A tryptophan on a helix of the bacterial large ribosomal subunit protein uL5 offers a binder both a broad aromatic face and a hydrogen bond donor. The site around it mixes methionine, tyrosine and leucine with several basic residues. Our starting point is a 75-residue minibinder modelled against this surface.

Target sequence: MSLMSTYYQKVAPKLMEEFGVKNALALPRIEKVVINVGAAEALSSKDVLEKIKEQIAIITGQRPRITEAKKSISTFKLKEGDPIGVMVTLRGKMAWDFIEKFAKIIAPRIRDFRGLPDEKFDVRGNYSFGMTEQILFPQIDYAKVDKIRGLVFTIVIKNGDPEKSKKLLELLGLPFKK

Starting binder: DEELEFHIKEALFELMLVRKSNNSDNVEIEFEIDDEGVLKLKLKDGIVKVEYYDGGELKKIKVMTLEEVKKKLEQ

Every structure and outcome here reflects how a predictive model sees the interface, and none is a laboratory measurement.

The binder's first helix supplies most of the starting interface. Its F6 lies against target M4, G92, K93 and W96, and its E10 hydrogen bonds to that tryptophan. Farther along, binder F13, E14, L17 and V18 cover a patch that includes target Y8, A24 and L25. Swaps always refer to the binder, and each candidate is built from and compared with the incumbent, the highest-ranked design up to that point.

The candidate E14→I ranks level with the starting design. In the first helix, the glutamate rests against target Y8 and L25 and forms a salt bridge with target R29, whereas isoleucine keeps only Y8. Elsewhere, binder E10 moves its hydrogen bond from target W96 to Y8, and binder S21 gains one to the backbone of target K22. Gains and losses may cancel, and the swap is not kept.

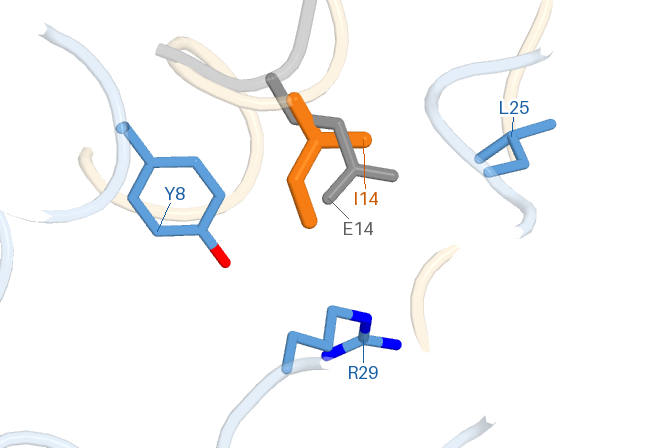
E14→I with target Y8, L25 and R29, showing the old side chain in gray, the new one in orange and target residues in blue. Throughout, dashed lines are the polar contacts of just the one model drawn; the discussion ignores those that don't recur across predictions.

E14→S underperforms in silico. Serine forms no salt bridge and only grazes target Y8 and L25. New contacts elsewhere, including a salt bridge from binder E32 to target K158, evidently do not compensate. Since isoleucine also lacks the charge and holds its rank, the likelier problem is lost bulk. The glutamate stays.

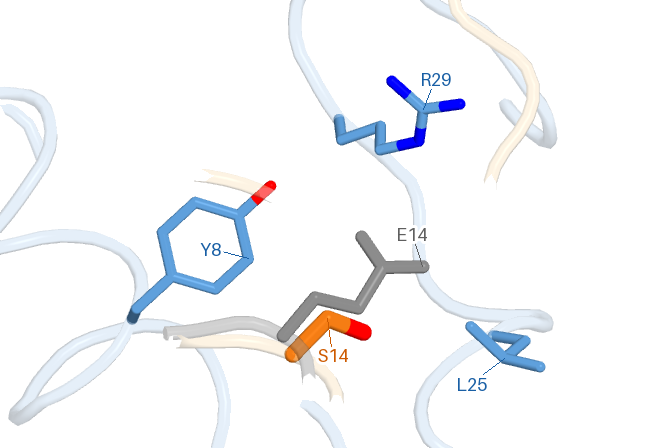
E14→S beside target Y8, L25 and R29.

The pair K9→L/E30→D is predicted to stabilize the complex and becomes the incumbent. Position 9, in the first helix, touches target M4 as either lysine or leucine, while position 30, in the first strand, has no lasting contact with the target in either form. Leucine is a plausible nonpolar partner for methionine, but the swaps arrive together, so neither can claim the gain.

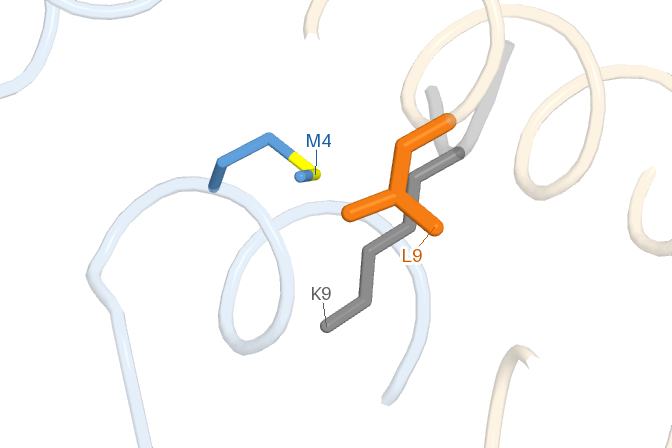
K9→L beside target M4.

H7→A outperforms the incumbent in silico and is carried forward. The histidine, also in the first helix, only brushes target R91 and G92, and alanine makes no consistent contact. Binder E10 now leans on target Y8 and hydrogen bonds to it while keeping its bond to W96, although binder D34 loses touch with target R91. Alanine favors helices, and removing a marginal side chain may let this one settle better against the target.

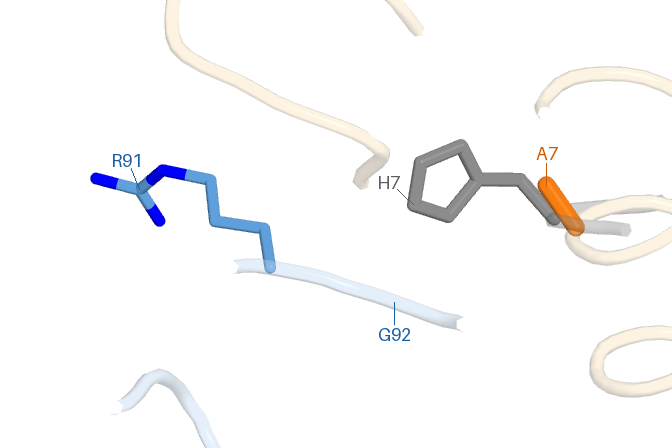
H7→A near target R91 and G92.

With K72→I, the ranking is essentially unchanged. This position belongs to the binder's second helix, and neither side chain engages the target. Trading charge for a nonpolar group offers nothing evident here, so the lysine remains.

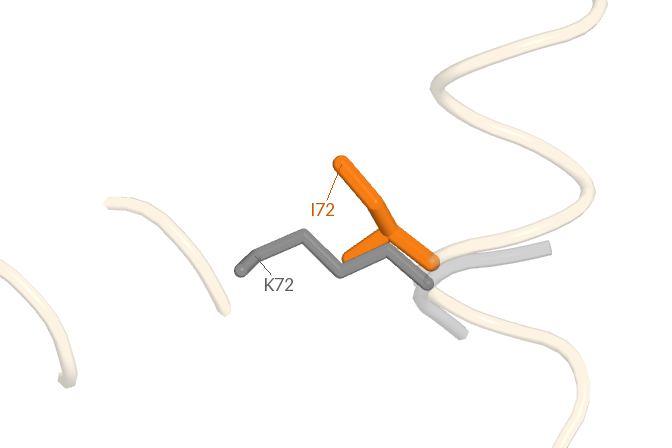
K72→I, with no target residue near enough to draw.

E14→M is predicted to improve binding, and this candidate takes over as incumbent. Methionine gives up the salt bridge to target R29 but keeps contact with both Y8 and L25, and binder D34 returns to target R91. Compare the side chains seen here: serine hardly reaches the two residues, branched isoleucine meets only Y8, and glutamate spans both but brings a charge. A long, flexible, nonpolar chain seems to suit this patch best.

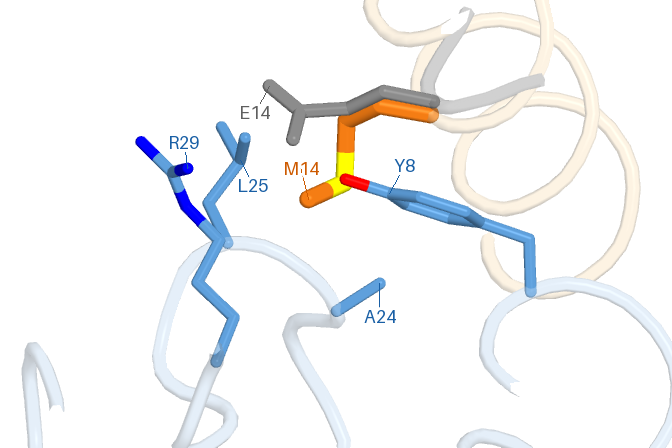
E14→M among target Y8, A24, L25 and R29.

The swap V63→I leaves the predicted stability of the complex about where it was. It adds one carbon to a branched side chain in the binder's fourth strand, which has no regular contact with the target before or after. Valine is retained.

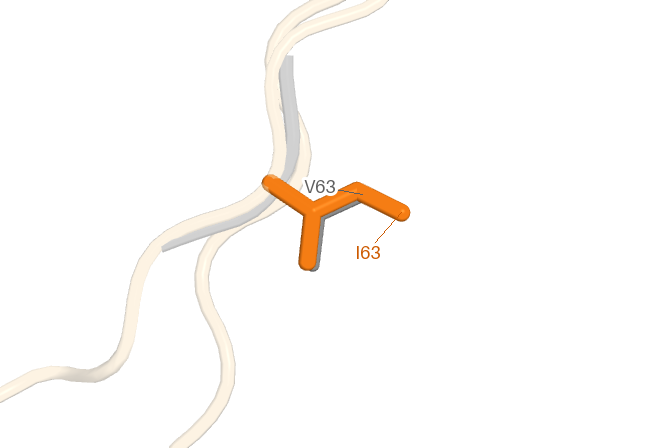
V63→I, with no target residue within drawing range.

I61→V neither outperforms nor underperforms the incumbent in silico. Here the same strand loses a carbon, again at a position that does not engage the target. Both residues suit a strand, which may explain the tolerance, and the incumbent stands.

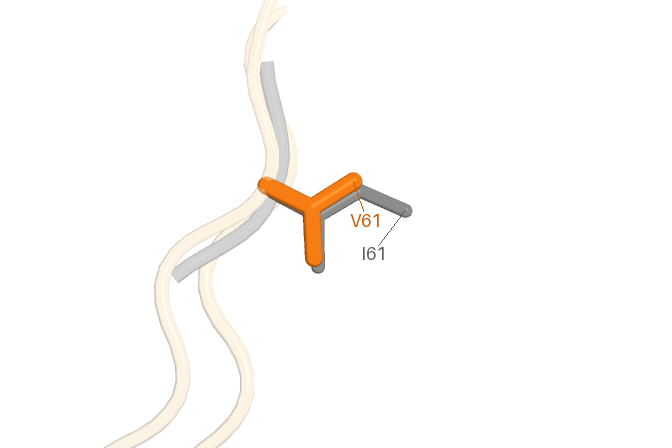
I61→V, without any target residue close enough to show.

F6→A ranks lower. The phenylalanine ring reaches from the first helix to target M4, G92, K93 and W96, and alanine holds on to K93 alone. A flat ring can lie close to a glycine and against a tryptophan, covering surface that a methyl group cannot reach. That lost coverage probably explains the drop, and F6 stays.

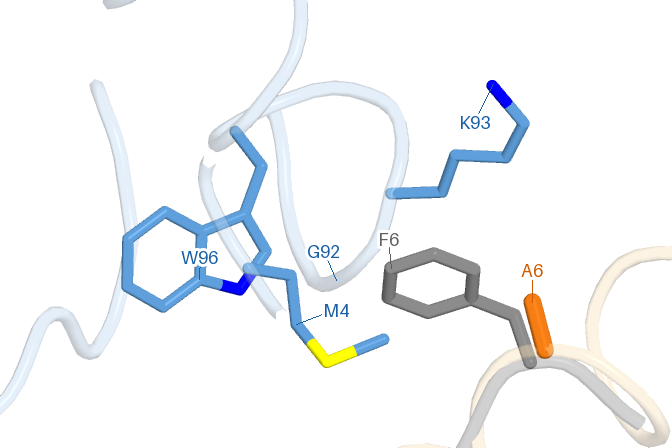
F6→A facing target M4, G92, K93 and W96.

For F13→Y, the predicted effect on binding is negligible. Both rings sit against M4, S5, Y8 and Q9, along one face of a target helix. The added hydroxyl is accommodated but finds no new hydrogen bond, and the incumbent keeps its phenylalanine.

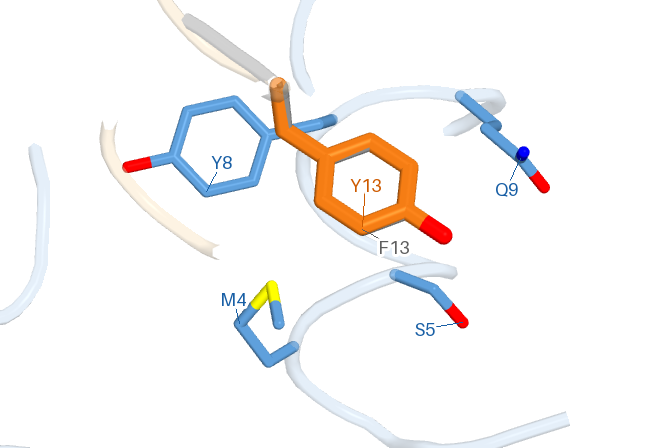
F13→Y alongside target M4, S5, Y8 and Q9.

F6→E/F13→M is predicted to destabilize the complex severely. Glutamate at position 6 retains only target K93, with no salt bridge despite the opposite charges. Methionine at position 13 keeps target M4, S5 and Y8 but lets go of Q9. The alanine result makes the missing F6 ring a reasonable suspect, yet this candidate cannot divide the blame between its swaps. Neither is adopted.

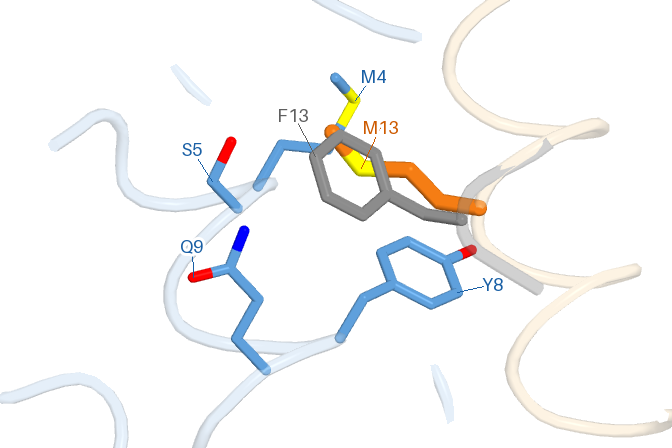
F13→M next to target M4, S5, Y8 and Q9.

The candidate G37→R ranks higher and replaces the incumbent. Neither glycine nor arginine at this position in the binder's second strand makes a persistent contact with the target, so contacts do not explain the gain. Replacing a flexible glycine might steady the binder's own fold, but that is conjecture.

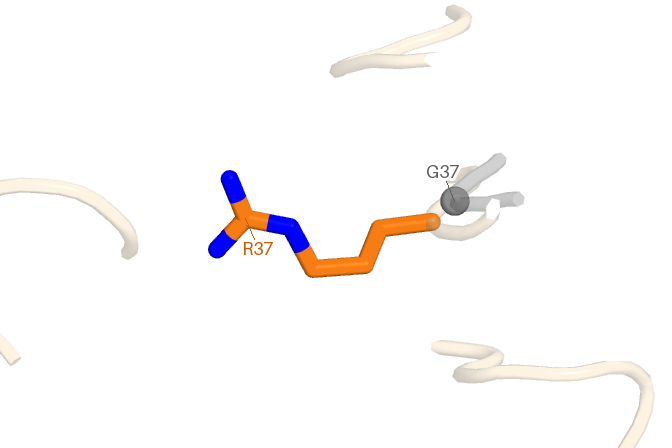
G37→R, with no target residue near enough to appear.

E10→W underperforms by a wide margin in silico and is dropped. In the incumbent, this first-helix glutamate nestles against target M4 and Y8 and hydrogen bonds to both Y8 and W96. With tryptophan, the binder can no longer be placed reliably, so there are no new contacts to interpret. A bulky indole cannot accept hydrogen bonds as a carboxylate does, and it may also crowd the site.

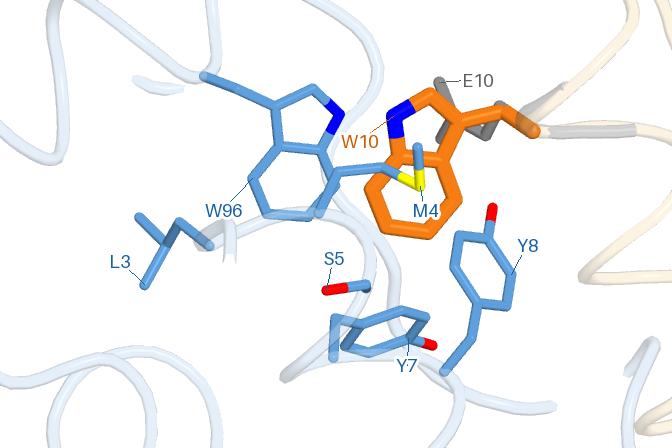
E10→W, laid onto the earlier design's pose, with target L3, M4, S5, Y7, Y8 and W96.

Combining F6→E/M14→W is predicted to impair binding greatly. Glutamate again keeps only target K93. The incumbent's M14, which by now touches target R29 as well as Y8 and L25, gives way to a tryptophan that holds those partners and adds A24. Binder S21 also gains a hydrogen bond to the backbone of target A24. Added contacts thus need not mean a better candidate. Losing the F6 ring may dominate, but the tryptophan is never tested alone, and both swaps are discarded.

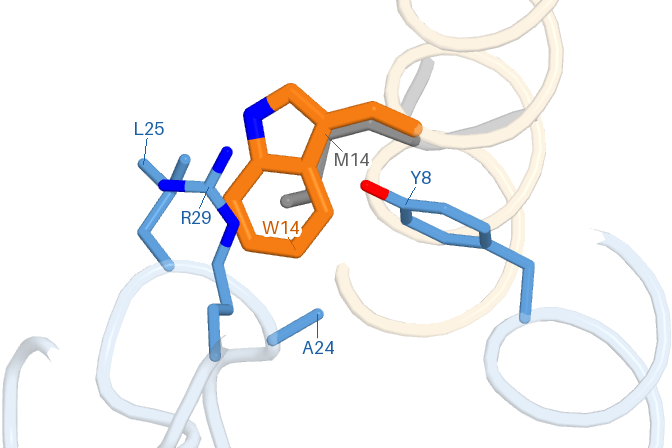
M14→W among target Y8, A24, L25 and R29.

E10→Y ranks far below the incumbent. The glutamate's hydrogen bonds to target Y8 and W96 belong to a well-defined arrangement, while the tyrosine candidate's placement is too uncertain to read. Tyrosine has a hydroxyl, but on the end of a large, rigid ring. Together with the tryptophan result, this suggests that the position needs a slimmer hydrogen bond acceptor, though size and charge are not separated. E10 stays.

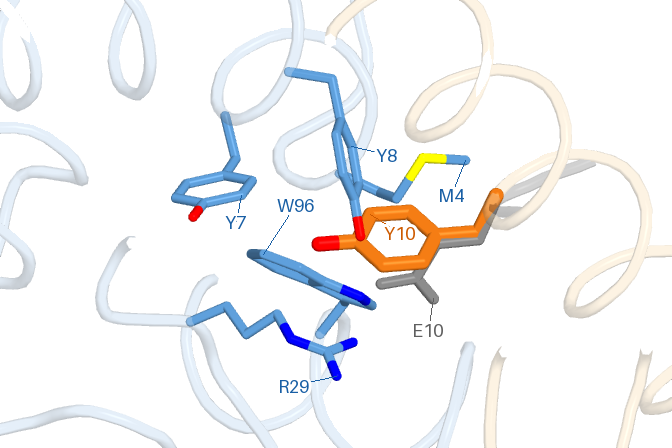
E10→Y, superimposed on the earlier design's pose, with target M4, Y7, Y8, R29 and W96.

F6→I is predicted to destabilize the complex markedly. Isoleucine keeps target K93 but loses M4, G92 and W96, and the salt bridge that the incumbent has by now formed between binder E32 and target K158 also disappears. Nonpolar character alone is apparently insufficient: like alanine and glutamate, isoleucine lacks the ring's reach and flat shape. Its own contacts do not explain why its drop is steeper than alanine's. The incumbent is unchanged.

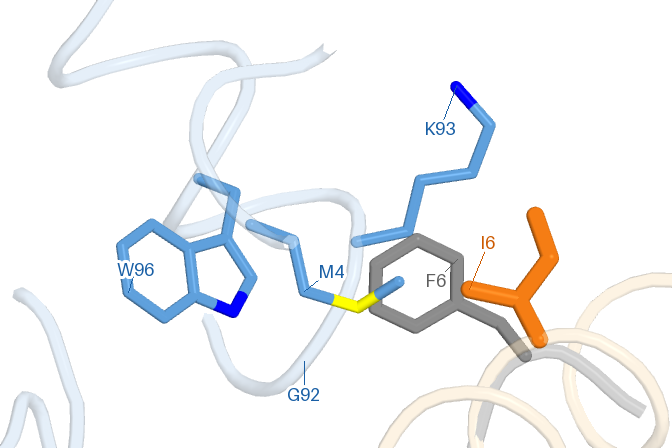
F6→I facing target M4, G92, K93 and W96.

The best design overall therefore carries H7→A/K9→L/E14→M/E30→D/G37→R. It ranks far higher than the starting design, and its interface is predicted with confidence.

Final binder: DEELEFAILEALFMLMLVRKSNNSDNVEIDFEIDDERVLKLKLKDGIVKVEYYDGGELKKIKVMTLEEVKKKLEQ

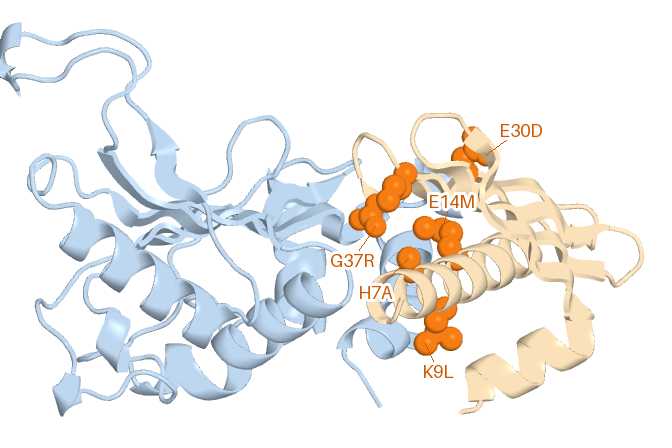
The whole final complex, with the target in pale blue, the binder in pale orange and the side chains that differ from the start as orange spheres.

For this target, the predictions favor an interface carried by binder positions 6, 10, 13 and 14, along one helix face. Position 6 calls for a phenylalanine ring spanning target M4, G92, K93 and W96, and position 10 for a glutamate that hydrogen bonds to target Y8 and W96. Position 13 takes either phenylalanine or tyrosine. At position 14, a flexible nonpolar chain across target Y8 and L25 is preferred to the salt bridge with R29.

Around this core, the favored design has a small alanine at position 7 and, with less direct support, leucine at position 9 beside target M4. Binder L17, V18, S21, I29, E32 and D34 extend the modelled interface, but their preferences are untested. Away from the interface, arginine at position 37 is favored for unclear reasons, while the single swaps at 61, 63 and 72 make little difference. The predictions argue against giving up the ring at position 6, putting a large aromatic at position 10, or shrinking position 14 to serine.